The target was an antitoxin SocA-like Panacea domain-containing protein from Hyphomicrobiales, and the site chosen on it poses a mixed chemical problem. A groove between helices is lined with apolar side chains, while its edges carry positive charge, so a binder must fill the one without ignoring the other. The structures and the outcomes described here all came from a structure prediction model, and no experiment has tested them.

Target sequence: MPRHSPSSIANEFLKRRGSSEYPSQMYIQKLVAIANGWNLAINGEPLVNAAPQAWKNGPVFRQIWDFIKEGGHKGPSCEIADPVTGQIAIAHISGSEQDIIDHVWKKYRNYTPQQLSNLTHQANSPWAYAYFEKGRNAEIDTERTRQYYIKLALAGRSNLAEEQSLSAAGRINAA

The starting design was a minibinder of 64 residues, built from three helices.

Starting sequence: MISFDEIDPKKASKKEILEAIEQFLKEHPDMSAKEAIKKMYAKFGERYSKIELFRFLLFLEFRQ

Folding the sequences together gives this model.
């Protein structure tokens, strides 16, 4: 099965962080959601075996929430136990999934919680659609997630002609 | 390092092709994704589908 538990993917980031310092709960939730989004865009498949839910403060994987809510993240590297087995959740990730996780970590490791929120809470985000159109705690749609991260990847290259048109329209209106 | 213009698409490794595409994209920062895929497909279309080249482009843009 190519899809992994949210907790096992969270552990991939906690291992890379390598700190006894506990991250904020929403920090790890957002990293896993971001990694899932990039895997959808680049590898064409979900990274995780569960869709996140749209909570007020961002995307939430219920499995991770339940572990953290009970104070379970007290291990040496804040590793998360699988709730069924009681053992540390382990992902057997492929090389292409490894590439996603490594580059998500490299890209976002130094983002503040607010910068991560700015990415996940944009008005056109899959979170926003679920939260405002479907309701609180609604499942965040997988295809909307894929399209959002495709748009993020292309943001610097698309719309050169559109940007020029918008600049010209702005000058005309100001005149 | 093998340039996009000089690379042999039939003989080069996937890694070499990705490196050539990455350099090409960096040399053309104002090129649209649509135009970039068109040029990539013109060069590599016998070896890679448009979907595969699109995912190469997405990955290379993501990791910058």
């Amino acid at each position: 099965m190519p899809r992994h538990s949210p907790s096992s993917i969270a552990n991939e980031f906690l291992k890379r962080r390598g700190s006894s310092e506990y991250p904020s709960q929403m920090y790890i939730q957002k990293l896993v959601a971001i990694a899932n989004g990039w895997n959808l865009a680049i590898n064409g498949e979900p990274l995780v075996n569960a869709a996140p839910q749209a909570w007020k403060n961002g995307p939430v994987f219920r499995q991770i929430w339940d572990f953290i809510k009970e104070g379970g993240h007290k291990g040496p590297s804040c590793e998360i136990a699988d709730p069924v087995t009681g053992q540390i959740a382990i992902a057997h990730i492929s090389g292409s999934e490894q590439d996603i996780i490594d580059h998500v970590w490299k890209k976002y490791r130094n983002y503040t919680p607010q910068q991560l929120s700015n990415l996940t809470h944009q008005a056109n985000s899959p979170w926003a659609y679920a939260y405002f159109e479907k309701g609180r705690n609604a499942e965040i749609d997988t295809e909307r997630t894929r399209q959002y991260y495709i748009k993020l990847a292309l943001a610097g290259r698309s719309n050169l002609a559109e940007e020029q048109s918008l600049s010209a329209a702005g000058r005309i209106n100001a005149a | 390092m093998i340039s996009f213009d000089e690379i042999d698409p039939k003989k080069a490794s996937k890694k070499e092709i990705l490196e050539a595409i990455e350099q090409f994209l960096k040399e053309h920062p104002d090129m649209s994704a649509k135009e970039a895929i068109k040029k990539m497909y013109a060069k590599f279309g016998e070896r890679y589908s448009k979907i595969e080249l699109f995912r190469f482009l997405l990955f290379l843009e993501f990791r910058q």

On the target, Trp38, Ala41, Ile42, Ile150, Ala153 and Leu154 formed the apolar surface. His103, Lys107, Arg146 and Arg157 supplied basic or potentially basic groups around it, and Asp99 and Glu162 supplied acidic ones. The binder laid its third helix along the groove, with Phe54, Leu58, Phe59 and Phe62 against the apolar surface. Its Glu61 formed a salt bridge with target Arg157, which also received backbone hydrogen bonds from binder Leu25, His28 and Met31. Each step below was compared with the best design so far, called the reference.

### Step 1: positions 29 and 58

The substitutions were proline 29 to tyrosine, in a loop, and leucine 58 to isoleucine, in helix 3. Predicted binding was essentially unchanged, and the starting design remained the reference. Ile58 exchanged Leu58's contact with target Ile150 for one with Ala41 and kept Ala153 and Leu154. Tyr29 made only slight contact with Arg157, as Pro29 had. The binder also settled a little differently, with Phe59 losing His103 and Phe62 losing Lys107. Isoleucine is as apolar as leucine and of equal size, which may be why little changed.

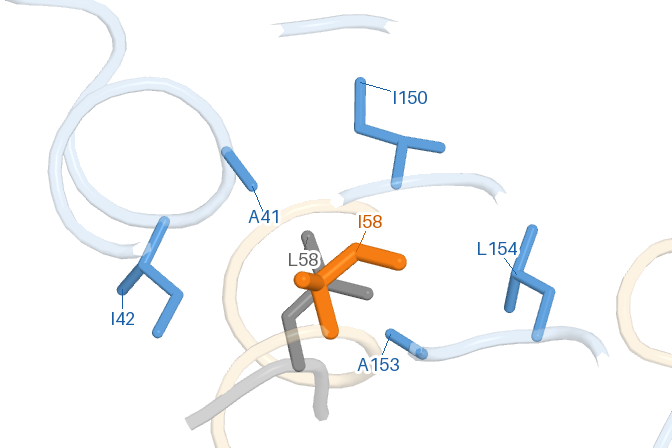
Leucine 58 to isoleucine beside target Ala41, Ile42, Ile150, Ala153 and Leu154, with the old side chain in gray, the new one in orange and target residues in blue. Throughout, dashed lines are the polar contacts of just the one model drawn; the discussion ignores those that don't recur across predictions.

### Step 2: positions 25, 58 and 63

Three substitutions were made together: leucine 25 to tyrosine, at the end of helix 1, and leucine 58 to alanine and arginine 63 to leucine, both in helix 3. The variant was expected to be a far weaker binder, and the reference stood. The model gave no reliable placement for it, so its contacts cannot be compared with the old ones. In the reference, Leu25 and Leu58 lay against Arg157 and the groove, and Arg63 against His103. The loss of apolar bulk at position 58 probably contributed, but the three effects cannot be separated.

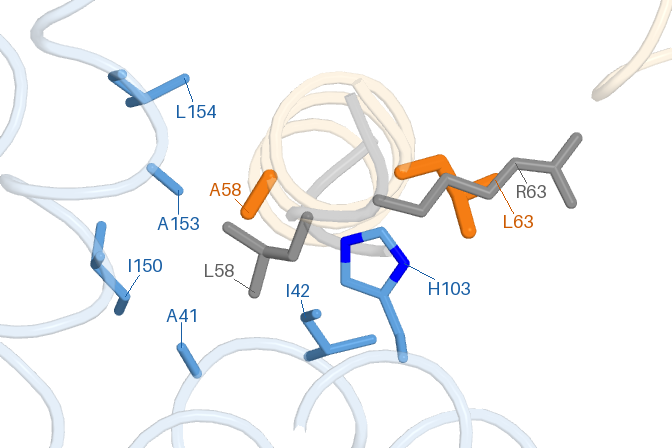
Leucine 58 to alanine and arginine 63 to leucine, near target Ala41, Ile42, His103, Ile150, Ala153 and Leu154.

### Step 3: positions 51 and 63

Isoleucine 51 to lysine and arginine 63 to lysine, both in helix 3, were the next substitutions. The predicted effect was positive, and the double variant became the reference. Neither residue 51 had a lasting contact with the target, and Lys63 lay against His103 much as Arg63 had. The contacts therefore do not explain the gain, nor do they show which lysine mattered.

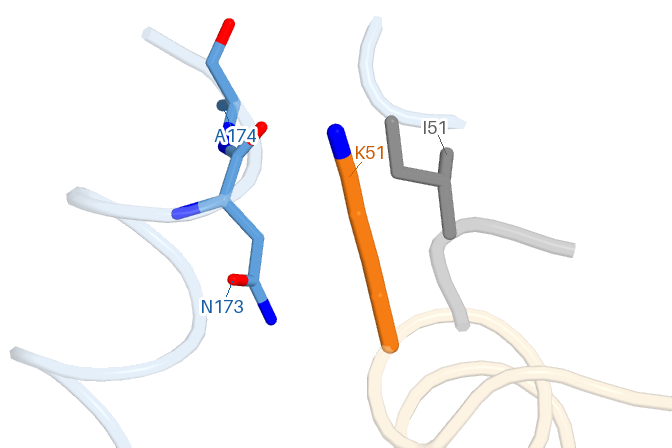
Isoleucine 51 to lysine, with target Asn173 and Ala174.

### Step 4: position 25

Leucine 25 to glutamine was tested alone. By the model, this variant was far less likely to bind, and it was not carried forward. Leu25 had rested against target Arg157 and given it a backbone hydrogen bond. Gln25 lost both interactions and kept only marginal contact, while Phe59 lost His103. A polar amide probably replaces leucine's apolar contact poorly here.

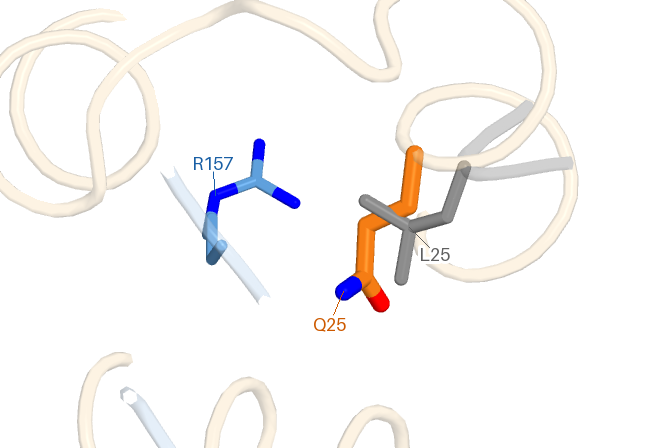
Leucine 25 to glutamine beside target Arg157.

### Step 5: positions 25 and 51

This step combined leucine 25 to valine with lysine 51 to arginine. Predicted binding was weaker, and the reference was retained. Val25 kept the backbone hydrogen bond to Arg157 but lost the side-chain packing, plausibly because valine is shorter. Arg51, by contrast, gained hydrogen bonds to the side chain and backbone of target Asn173, and Phe54 gained contact with Gly170. These additions did not rescue the pair.

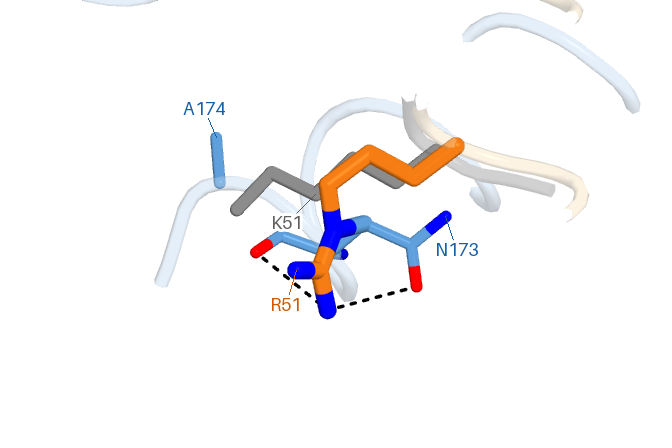
Lysine 51 to arginine near target Asn173 and Ala174.

### Step 6: position 62

Phenylalanine 62, in helix 3, was changed to valine, with no other substitution. The modelled interface deteriorated severely, and the reference did not change. Phe62 had spanned target Trp38, Ile42, His103, Val104 and Lys107. Val62 kept the first three and gained Ala153 and a backbone hydrogen bond to His103, but lost Val104 and Lys107. Phe59 and Lys63 also lost their contacts with His103. Valine is probably too small to fill the space left by the aromatic ring.

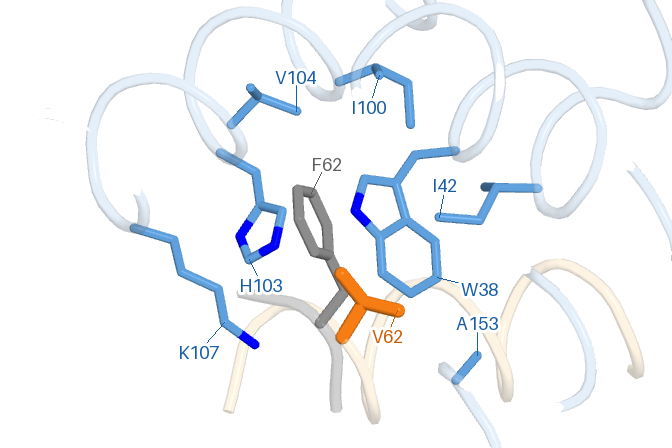
Phenylalanine 62 to valine among target Trp38, Ile42, Ile100, His103, Val104, Lys107 and Ala153.

### Step 7: positions 26, 51 and 54

The substitutions were lysine 26 to asparagine in helix 1, with lysine 51 to valine and phenylalanine 54 to tyrosine in helix 3. The variant was expected to be a weaker binder, so the reference stayed in place. Tyr54 left target Ile150 and Leu154, which Phe54 had covered, for Leu166 and Gly170. Val51 gained contact with Asn173, and residue 26 touched nothing consistently before or after. Tyrosine's polar hydroxyl may have suited the apolar groove less well, although the shares of the three changes are unknown.

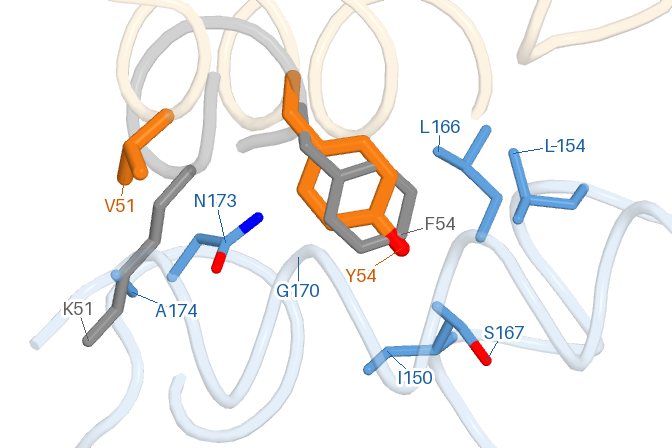
Phenylalanine 54 to tyrosine and lysine 51 to valine, with target Ile150, Leu154, Leu166, Ser167, Gly170, Asn173 and Ala174.

### Step 8: positions 33, 35 and 55

Alanine 33 to aspartate and glutamate 35 to lysine, in helix 2, were combined with arginine 55 to lysine in helix 3. The predicted effect was negative, and none of the three was kept. Asp33 lay against target Leu154, where Ala33 had made slight contact. Lys55 held Ile42 less firmly than Arg55, and residue 35 had no lasting contact in either form. Phe62 gained a backbone hydrogen bond to Lys107. A charged aspartate against an apolar leucine is a likely cost, though not an isolated one.

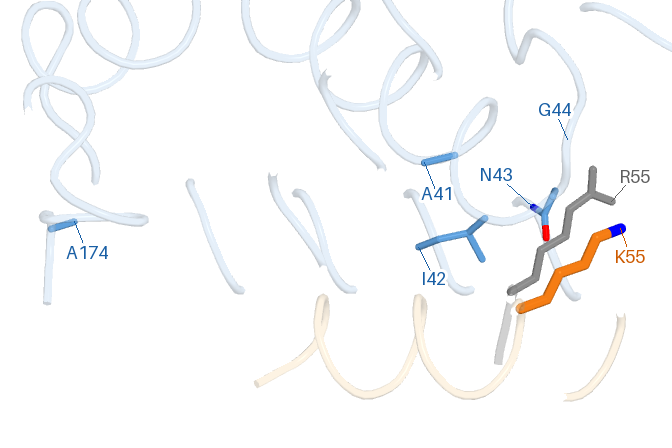
Arginine 55 to lysine near target Ala41, Ile42, Asn43, Gly44 and Ala174.

### Step 9: positions 35 and 58

Glutamate 35 to aspartate accompanied leucine 58 to valine. The model saw practically no difference in binding, and the reference was left as it was. Val58 moved from target Ile150, Ala153 and Leu154 to Ala41 and Ile42. Leu57 gained contact with Leu154, and the backbones of Ala33 and Arg157 became hydrogen bonded, while Phe59 lost Asp99. Valine remained apolar, and the gains elsewhere may have offset its smaller size.

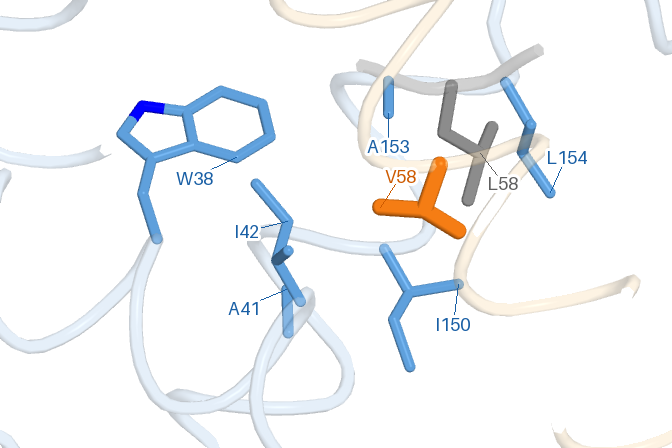
Leucine 58 to valine beside target Trp38, Ala41, Ile42, Ile150, Ala153 and Leu154.

### Step 10: positions 61 and 62

Two neighbours in helix 3 changed: glutamate 61 to serine and phenylalanine 62 to tyrosine. By the model the pair was far less likely to bind, and it was set aside. Ser61 lost the salt bridge to target Arg157, and Tyr62 kept Trp38, Ile42 and His103 but not Val104 or Lys107. Phe59 again lost His103. Serine has no charge to pair with arginine, which probably hurt, but the contribution of Tyr62 cannot be separated.

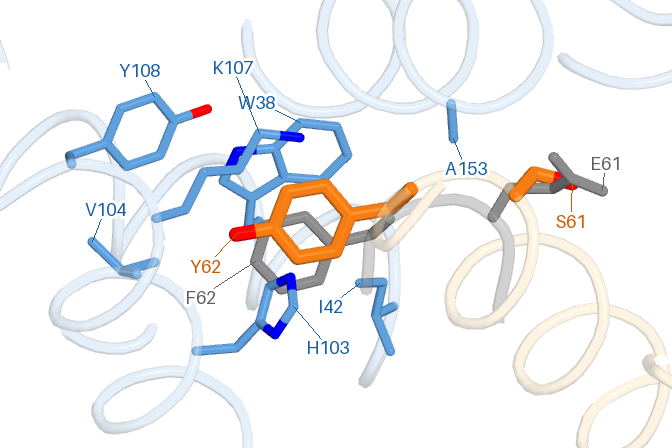
Phenylalanine 62 to tyrosine and glutamate 61 to serine, with target Trp38, Ile42, His103, Val104, Lys107, Tyr108 and Ala153.

### Step 11: positions 58 and 63

Leucine 58 to alanine was paired with lysine 63 to arginine. Predicted binding was far weaker, and the reference held. No dependable placement emerged, so the new contacts are unknown. Leu58 had covered target Ile150, Ala153 and Leu154, and Lys63 had lain against His103. Alanine probably left part of the groove unfilled, since arginine 63 had been tolerated in the starting design.

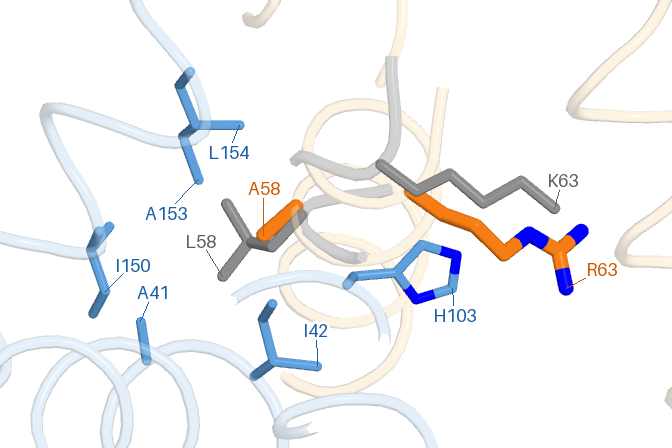
Leucine 58 to alanine and lysine 63 to arginine, near target Ala41, Ile42, His103, Ile150, Ala153 and Leu154.

### Step 12: positions 25, 34 and 57

Leucine 25 to arginine, lysine 34 to isoleucine and leucine 57 to isoleucine were introduced together. The triple variant was expected to be a much weaker binder, and the reference was unchanged. Its placement was too uncertain for contacts to be read. Before the change, Leu25 had lain against target Arg157, Leu57 had only grazed Leu154, and Lys34 had made no lasting contact. Arg25 would bring a positive charge towards Arg157, a plausible source of repulsion.

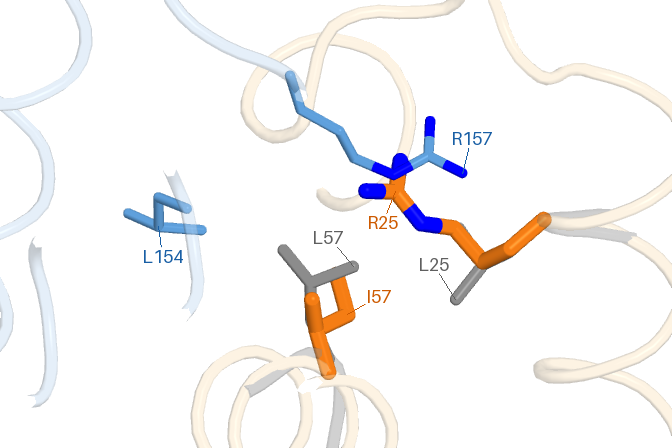
Leucine 25 to arginine and leucine 57 to isoleucine, laid onto the earlier design's pose, with target Leu154 and Arg157.

### Step 13: position 55

Arginine 55, in helix 3, was replaced by glycine alone. The modelled interface improved, and this variant became the reference. Gly55 made only slight contact with target Ile42, which Arg55 had covered. Leu58 gained Ala41, whereas Leu25 lost its packing on Arg157 but kept its backbone hydrogen bond. Removing a bulky charged side chain beside an apolar surface may have helped, although glycine usually makes a helix less stable.

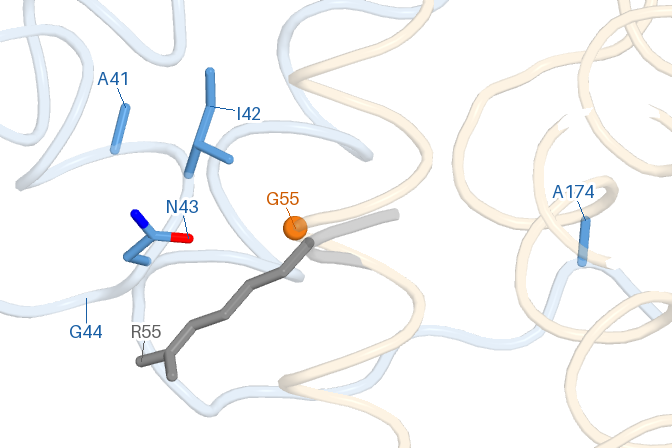
Arginine 55 to glycine near target Ala41, Ile42, Asn43, Gly44 and Ala174.

### Step 14: positions 55 and 62

Glycine 55 to lysine was joined with phenylalanine 62 to isoleucine. The predicted effect was strongly negative, and the reference was kept. Lys55 regained contact with target Ile42. Ile62 held Trp38, Ile42 and His103 and gained Ala153 and a backbone hydrogen bond to His103, but lost Val104 and Lys107. Leu58 lost Ala41, and Phe59 and Lys63 lost His103. Isoleucine, lacking an aromatic ring, probably filled the site poorly, as valine had.

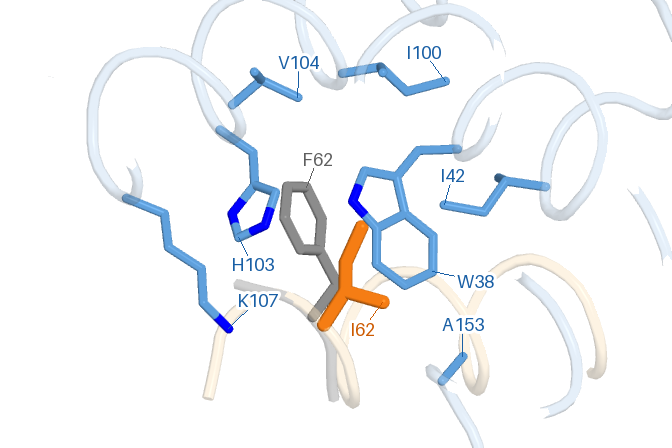
Phenylalanine 62 to isoleucine among target Trp38, Ile42, Ile100, His103, Val104, Lys107 and Ala153.

### Step 15: positions 14 and 55

The substitutions were lysine 14 to valine, in helix 1, and glycine 55 to isoleucine. The model expected far weaker binding, so neither was adopted. Val14 lost a slight contact with target Ser96, and Ile55 touched Ile42 no more firmly than Gly55 had. Leu58 lost Ala41 and Ala153, and Phe62 lost Lys107. The added bulk at position 55 may have disturbed its neighbours, but the pair was not separated.

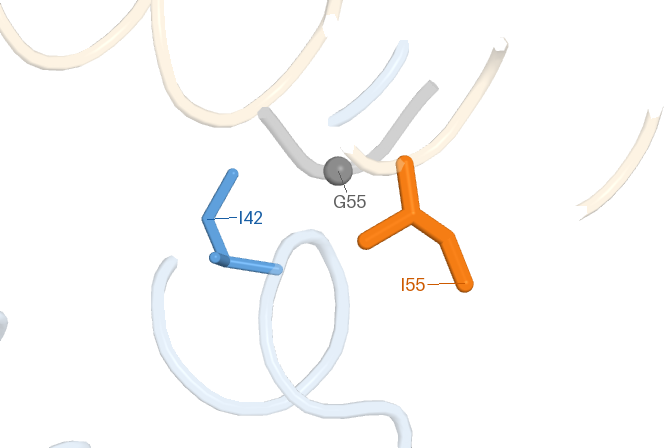
Glycine 55 to isoleucine beside target Ile42.

### Step 16: positions 54, 58 and 59

Three helix 3 residues changed at once: phenylalanine 54 to leucine, leucine 58 to threonine and phenylalanine 59 to tryptophan. Predicted binding was far stronger, and the triple variant became the reference. Trp59 kept target Ile42, Asp99 and His103 and added Ile100. Thr58 gave up Ile150, Ala153 and Leu154, kept Ala41 and Ile42, and gained Trp38. Leu54 kept Ile150 but lost Leu154, which Leu57 took up. Leu25 packed on Arg157 again, while Lys51 came near Arg146, an unfavourable pairing of like charges. Tryptophan's larger aromatic surface may account for part of the gain, but no single substitution can be credited.

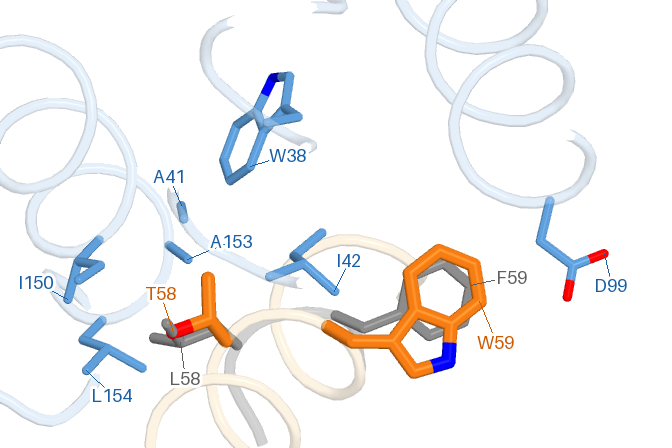
Leucine 58 to threonine and phenylalanine 59 to tryptophan, with target Trp38, Ala41, Ile42, Asp99, Ile150, Ala153 and Leu154.

### Step 17: position 32

Serine 32, in a loop, was changed to glutamine. Predicted binding stayed level, and the reference was not replaced. Ser32 had hydrogen bonded to target Glu162. Gln32 instead bonded to Asn159 and the backbone of Ser158, and packed on Ser158. One set of polar contacts probably made up for the other.

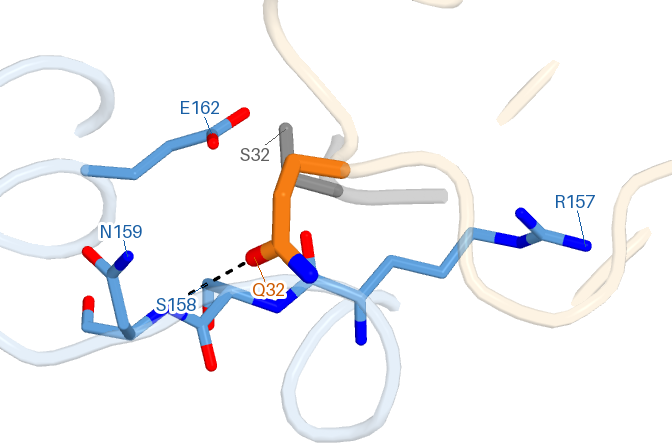
Serine 32 to glutamine near target Arg157, Ser158, Asn159 and Glu162.

### What this target wants from a binder

The best design overall was the triple variant from step 16, which was predicted to bind far more strongly than the starting design. It also carried Lys51, Gly55 and Lys63 from earlier steps.

Final sequence: MISFDEIDPKKASKKEILEAIEQFLKEHPDMSAKEAIKKMYAKFGERYSKKELLGFLTWLEFKQ

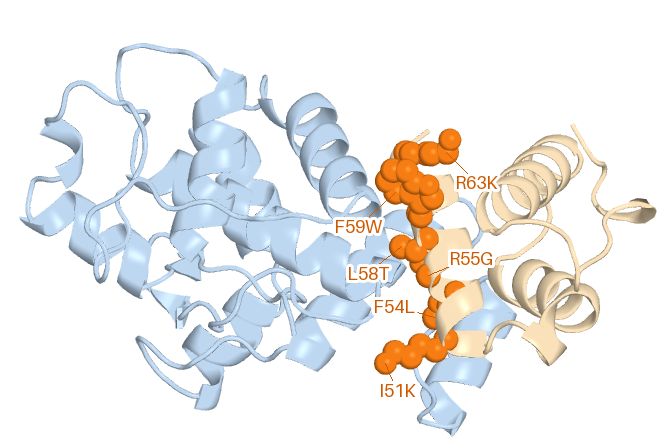
The whole final complex, with the target in pale blue, the binder in pale orange and the side chains that differ from the start as orange spheres.

The predictions favor an apolar, aromatic third helix. Position 62 calls for phenylalanine: valine alone was much worse, and isoleucine and tyrosine failed in company. Position 59 accepted phenylalanine, and tryptophan appeared there in the best design. Position 58 tolerated leucine, isoleucine, valine and, within the winning trio, threonine, whereas both variants with alanine did badly. Leucine at position 54 belonged to that same trio.

Around target Arg157, the predictions favor leucine at position 25, since glutamine alone was much worse and tyrosine, valine and arginine all appeared in weaker variants. Glutamate 61 offers a matching negative charge, and its one replacement, by serine, came in a poor pair. Position 55 is best kept small: glycine alone improved on arginine, and later variants with lysine or isoleucine there fell back. Lysine at positions 51 and 63 came with a gain that the contacts leave unexplained, and position 32 accepted either serine or glutamine.

What to avoid, on this evidence, is shrinking the groove-filling residues or placing polar or positively charged groups at position 25. New contacts at the target's edge, such as those with Asn173, should not be taken as a gain in themselves.